Nanobody design against a TipAS domain

A tyrosine sits in a loop beside a largely helical site, lined with hydrophobic side chains and a few charged and polar ones. The site belongs to the target, a TipAS antibiotic-recognition domain-containing protein from Bacillota.

Target sequence: MQKEAKILWGHTDAWKEFEQKNAHTDAEQAGRQLMDILTSVGAMQTLAPDAPAVQEKIAALQNHITTHFYTCTGEILASLGQMYVQDDRFRKNIDKQCGEGAAEFIHRAIDIYCKKEE

Starting nanobody: QVQLQESGGGLVQAGGSLRLSCAASGRTSYILTIGWFRQAPGKEREFVTAIMWIGGKTNYADSVKGRFTISRDNAKNTAYLQMNSLKPEDTAVYYCAGAWFFLTSSEELYDYWGQGTQVTVSS

Folding the sequences together gives this model.
Amino acid sequence: MQKEAKILWGHTDAWKEFEQKNAHTDAEQAGRQLMDILTSVGAMQTLAPDAPAVQEKIAALQNHITTHFYTCTGEILASLGQMYVQDDRFRKNIDKQCGEGAAEFIHRAIDIYCKKEE
Amino acid sequence: QVQLQESGGGLVQAGGSLRLSCAASGRTSYILTIGWFRQAPGKEREFVTAIMWIGGKTNYADSVKGRFTISRDNAKNTAYLQMNSLKPEDTAVYYCAGAWFFLTSSEELYDYWGQGTQVTVSS
């Protein structure tokens, strides 16, 4: 079943909607702000991934992507979290940027968040 | 595993045009951003442009705005760099790179790199 590919690319038409909107934020700055959110989650690894503070940051992550890049459905968000741990180079890069173990922690926090939103 | 292969480089006179291609293969669905970087002899590699695979948002270095256009064909897993009004200072090896991250000019966030293709602009 190509569920993962459908989730990632099934919303490619959302990019046409995004192109029709006026962007008010520098895309590079939006990327830096996104990294700050990911780093904040990575700094919370002493907490449980379902802790309210962690889950609030995952909600902020989803809202930030939706505001600045494309509509980030729960399915897209879950797929992004899965990508972070399935590719060894991505996992290592995320851990380097956000803290050892961050990719796995972020992935688990996203999974919890997406199940609650269902 | 992702592999990136550039093509389309070559020799061109100033004012001319070239179109570079970056063909991606392997688990390309994990690449969120494709970027182009370039390195002239004796200089550090510098950001040229990038495009998000989903959403299509782009960013350009100031030195190429209005002259270069990045685009993509998702069906072919290929990104293109159309280079117009080329100048001798555009002479460099051009690298295609893929990232897990959203749109970024930060080289350290690109984990997959092509071999590079030479572009030479004669005066």

Numbering runs sequentially along each chain, without an antibody scheme. All structures and binding effects here are computed, not measured, and may be mistaken.

That tyrosine is target Y70, and the binder's CDR2 lies against it. In CDR3, W100, F101 and F102 meet the hydrophobic surface, while Y30 in CDR1 reaches target M83 and Q86. Each variant is made from the baseline, the best design so far, and compared with it. Mutations are always in the binder.

I54->P, in CDR2, gives a much poorer predicted binder. I54 rests against target Y70, whereas the variant cannot be placed reliably. Proline restricts the backbone and removes its amide hydrogen, so it may distort the loop. The starting design remains the baseline.

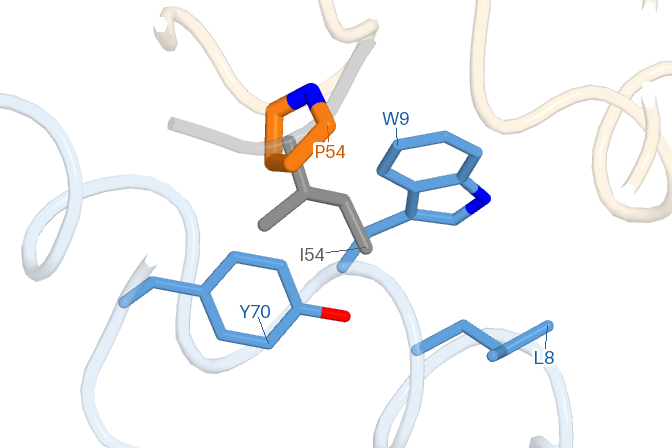
I54->P overlaid on the earlier pose near target L8, W9 and Y70, with the old side chain gray, the new one orange and the target blue. Each close-up shows one of several predicted models, with close polar atoms joined by dashes; some don't hold up in repeat predictions, and the text doesn't count them.

S29->I, G55->L and F102->V together are predicted to weaken binding sharply. S29 only grazes target M83 and G55 has no consistent partner, but F102 touches target L34, I65, F69, Y70 and L80. The variant has no dependable pose. Valine may be too short to span that patch, though the three mutations cannot be separated.

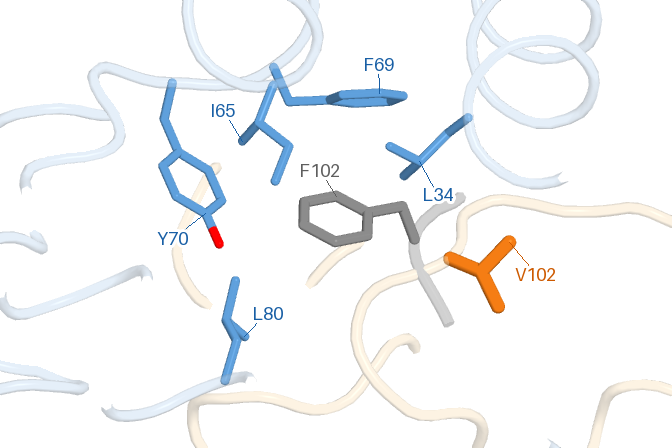
F102->V overlaid on the earlier pose, with target L34, I65, F69, Y70 and L80.

With S29->D alone, in CDR1, the predicted effect is strongly negative. Serine and aspartate both just brush target M83, so the contacts do not explain the loss. The baseline keeps serine.

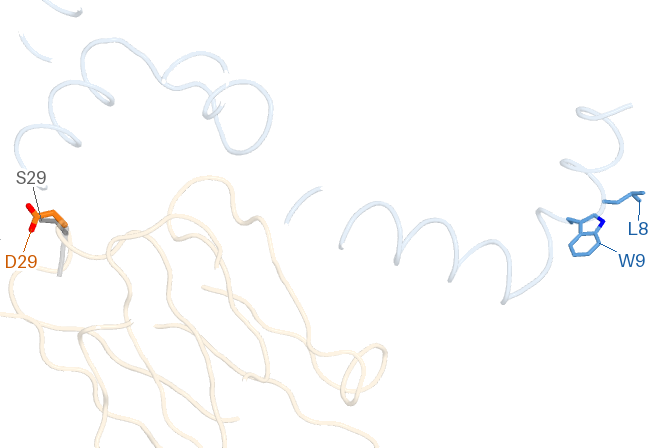
S29->D with target L8 and W9.

L103->S, in CDR3, makes the modelled interface deteriorate badly. The leucine is in light contact with target A27, E28, G31 and F69, and with serine the placement becomes uncertain. Even a loosely fitted hydrophobic side chain may shield this surface or support the loop in a way that a small polar one cannot.

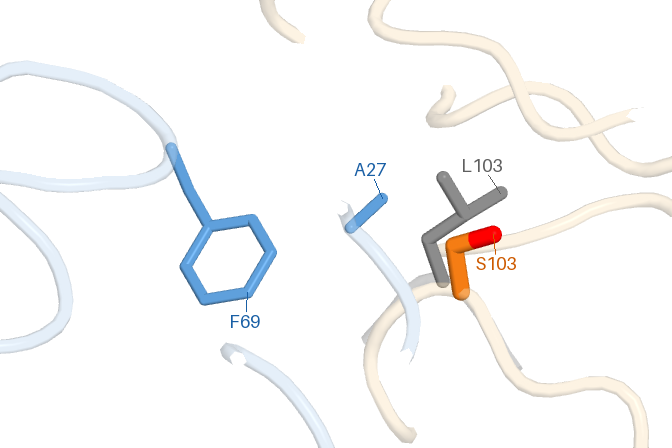
L103->S with target A27 and F69.

Combining Y30->R, W53->R and D111->E produces a far poorer predicted binder. Y30 lies against target M83, Q86, D87 and F90 and hydrogen-bonds to Q86. D111 contacts target R89, F90 and N93, with hydrogen bonds to R89 and N93, while W53 has no regular partner. No reliable pose emerges. Losing the ring at 30 or lengthening the acid at 111 could each disturb the fit.

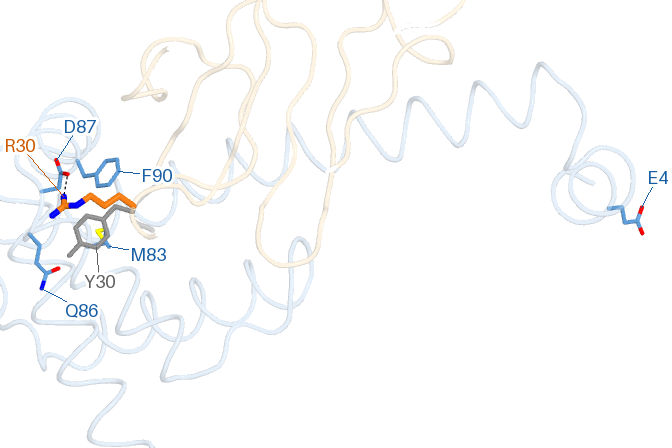
Y30->R with target E4, M83, Q86, D87 and F90.

For W53->L with A99->S, the predicted effect is large and negative. L53 comes to skim target W15, and S99 gives up alanine's faint contact with target F90. Elsewhere, binder R27 and S29 pick up target M1, A5 and W9, while binder L32 loses target L80 and binder W100 loses target N93. This suggests a shift toward the target's N-terminal stretch at the expense of the main site.

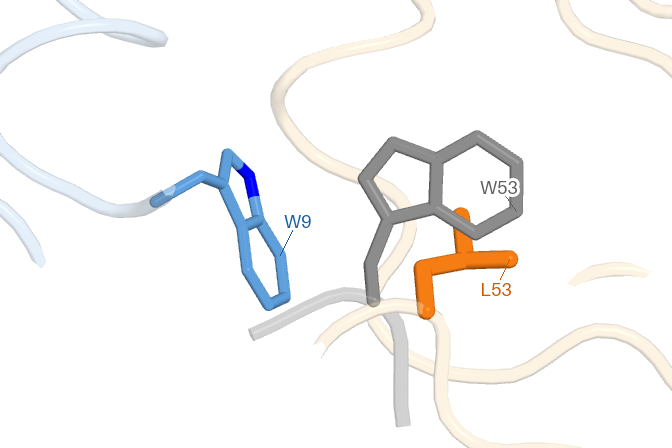
W53->L with target W9.

The modelled interface deteriorates severely with G55->E, K57->S and F101->H. G55 has no lasting contact and K57 only brushes target A27, but F101 nestles against target G31, L34, M35 and L38. The variant has no settled position. Histidine is more polar than phenylalanine and plausibly suits that greasy surface less well, although the CDR2 mutations may contribute.

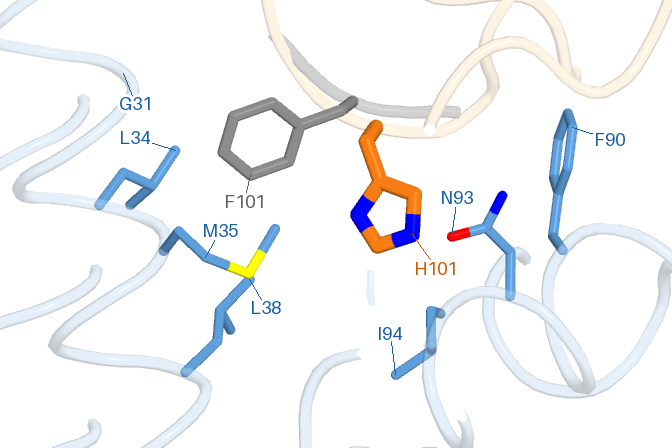
F101->H overlaid on the earlier pose, with target G31, L34, M35, L38, F90, N93 and I94.

F101->L paired with Y112->D is predicted to weaken binding greatly. Besides the F101 contacts, the baseline has Y112 lying against target D87, R89 and F90 and hydrogen-bonding to D87. The variant yields no trustworthy pose. Leucine offers less surface than phenylalanine, and aspartate would put a negative charge near target D87. Either could be responsible.

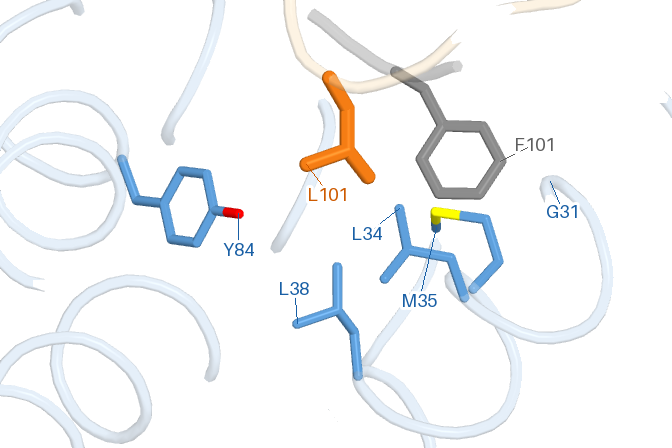
F101->L with target G31, L34, M35, L38 and Y84.

L103->I gives a better predicted binder. Where leucine only skims the surface, isoleucine sits firmly against target A27 and F69. Its branch lies closer to the backbone, which seems to put hydrophobic bulk where the target can meet it. Together with the serine result, this points to a need for both nonpolar character and a fitting shape. This variant becomes the baseline.

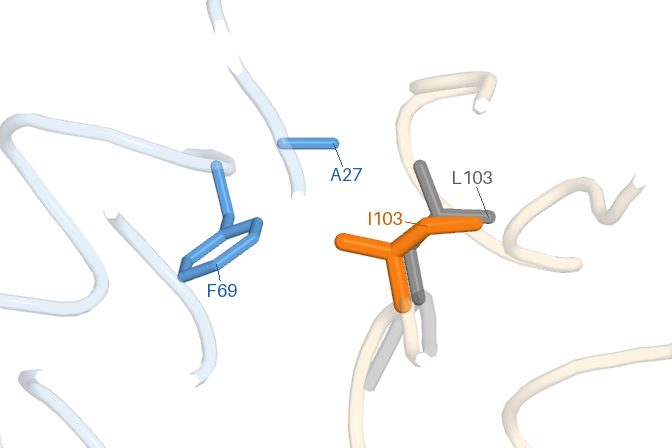
L103->I with target A27 and F69.

With S29->D, W53->M and A99->S together, the modelled interface improves. None of the new residues touches the target consistently, and the only contact lost at these positions is A99's faint one with target F90, so the contacts leave the gain unexplained. S29->D and A99->S both appeared in much poorer variants, which suggests that their effects depend on the surrounding sequence. All three mutations are carried forward.

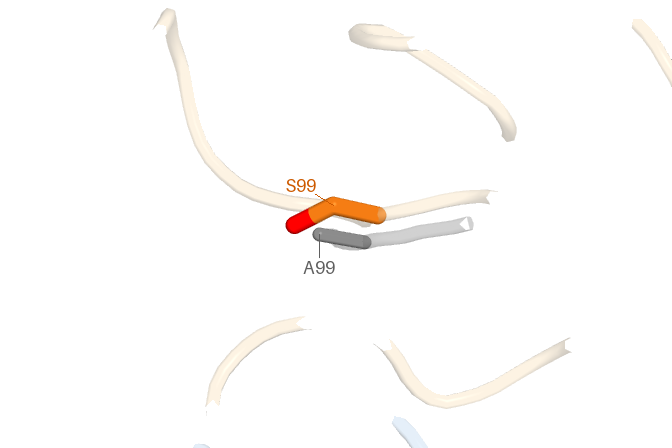
A99->S, with no target residue near enough to be drawn.

M52->V and I54->P, both in CDR2, have a strongly negative predicted effect. M52 reaches target F69 and Y70, whereas the shorter valine keeps only F69. P54 still meets target Y70, as isoleucine does. Reduced reach at 52 may matter, and proline has now been unfavorable on two baselines, consistent with a backbone problem.

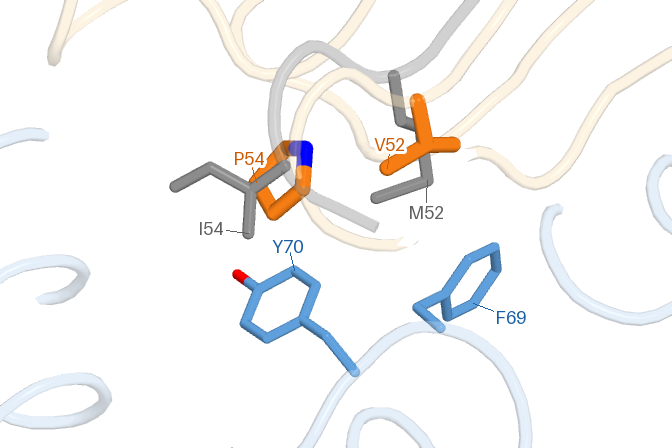
I54->P and M52->V with target F69 and Y70.

A much poorer predicted binder results from Y30->G with F102->L. Glycine loses the hydrogen bond to target Q86 and merely grazes target M83 and F90. L102 holds target L34, I65 and F69 but no longer reaches Y70 or L80. Binder I31 gains target F90, while binder L32 loses target M83 and binder K57 loses a hydrogen bond to the backbone of target H68. Both lost rings leave surface uncovered, and their shares of the cost are unknown.

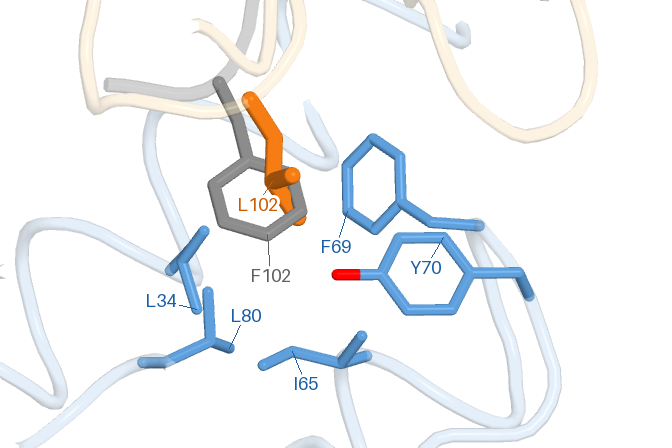
F102->L with target L34, I65, F69, Y70 and L80.

F101->Y plus S105->Y is predicted to weaken binding substantially. In the baseline, F101 covers its hydrophobic patch and S105 hydrogen-bonds to target E28 through both backbone and side chain. The variant cannot be positioned with confidence. A hydroxyl at 101 may be costly to bury, and a large ring at 105 may crowd the contact with target E28.

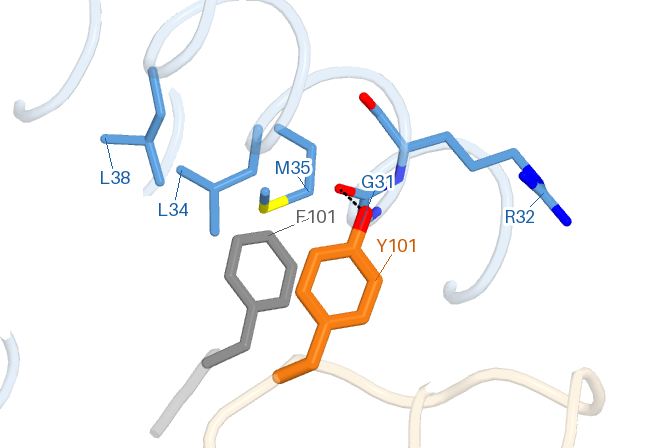
F101->Y with target G31, R32, L34, M35 and L38.

With L32->Y and S105->D, the modelled interface deteriorates greatly. L32, in CDR1, lies against target L80 and M83, and the variant has no reliable pose to compare. Tyrosine may be too bulky there, while aspartate at 105 would face the like charge of target E28. Neither mutation is tested alone.

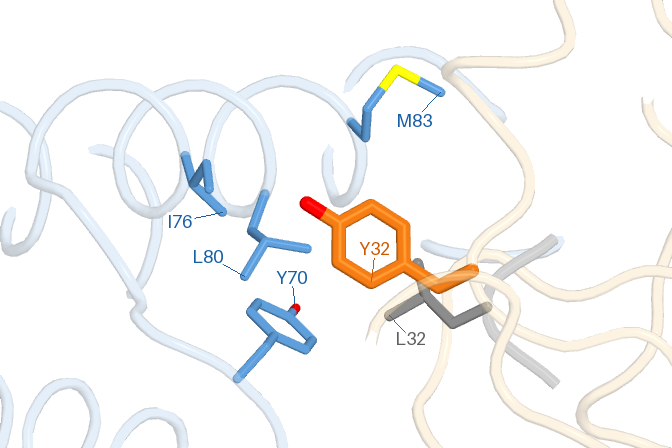
L32->Y with target Y70, I76, L80 and M83.

L32->V with I54->T is predicted to strengthen binding. Valine touches target L80 and M83 more lightly than leucine, threonine preserves the contact with target Y70, and binder W100 gains target M83. A smaller residue at 32 may let the tryptophan settle in, while threonine keeps isoleucine's branching and, unlike proline, an ordinary backbone. The gain belongs to the pair, and both enter the baseline.

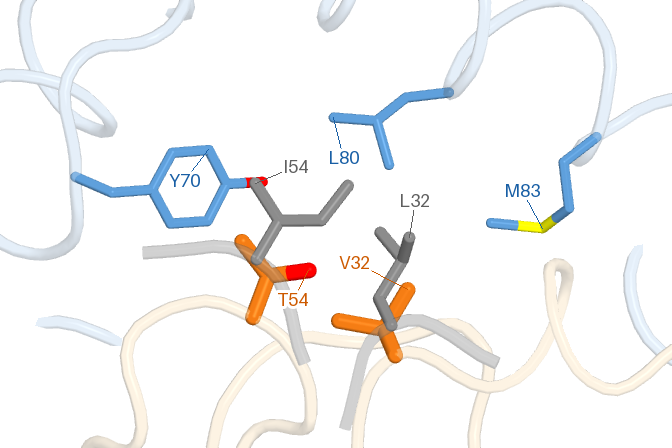
L32->V and I54->T with target Y70, L80 and M83.

The predicted effect of W100->L is strongly negative. Tryptophan spans target M35, L38, M83, Y84, F90, N93 and I94, of which leucine retains only Y84, F90 and I94. Binder F101 exchanges target G31 and L34 for N93 and I94, as though sliding into the vacated space. Binder Y30 gains target F90, and binder M52 loses target Y70. The broad indole appears both to fill this hollow and to keep its neighbor in place, and the baseline retains it.

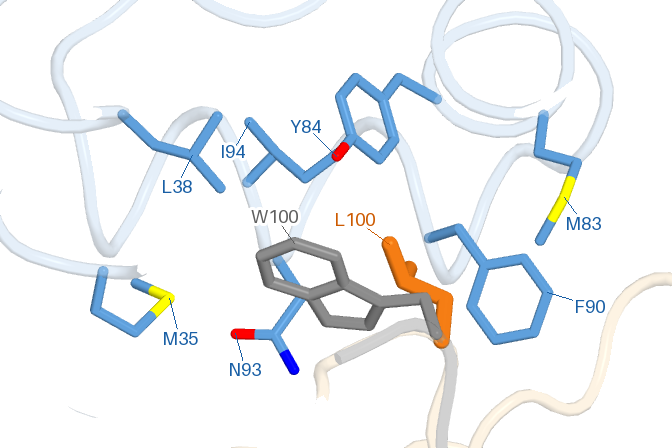
W100->L with target M35, L38, M83, Y84, F90, N93 and I94.

The best design carries S29->D, L32->V, W53->M, I54->T, A99->S and L103->I. It is a far better predicted binder than the starting nanobody, and its interface is modelled with confidence.

Final nanobody: QVQLQESGGGLVQAGGSLRLSCAASGRTDYIVTIGWFRQAPGKEREFVTAIMMTGGKTNYADSVKGRFTISRDNAKNTAYLQMNSLKPEDTAVYYCAGSWFFITSSEELYDYWGQGTQVTVSS

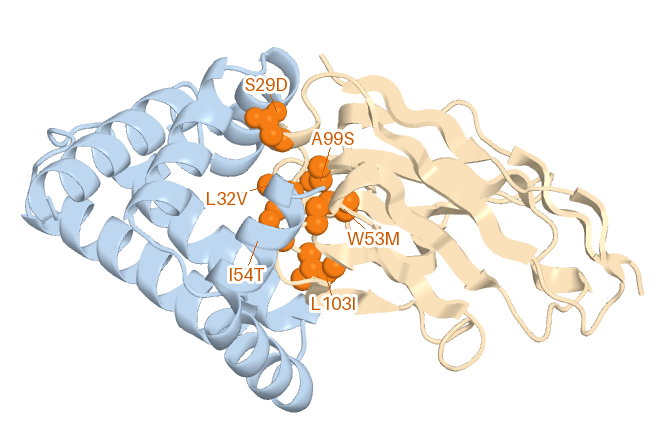
The whole final complex, with the target pale blue, the binder pale orange and the side chains that differ from the start as orange spheres.

The predictions favor a hydrophobic CDR3 core. Tryptophan at binder position 100 fills the space among target M35, L38, Y84 and F90, and isoleucine at 103 fits against target A27 and F69. Phenylalanines at 101 and 102 cover the surface from target G31 to L80, though their replacements were only tried alongside other mutations.

Around this core, the favored design keeps hydrogen bonds from binder Y30 to target Q86, N59 and S105 to target E28, D111 to target R89 and N93, and Y112 to target D87. Binder M52 and T54 cover target Y70, and a compact valine suffices at 32. The predictions argue against shrinking the core rings, serine at 103 and proline at 54, and more tentatively against bulk at 32 or 105 and acids facing target E28 or D87. Positions with little contact, such as 29, 53 and 99, can still change the predicted result and are best judged in combination.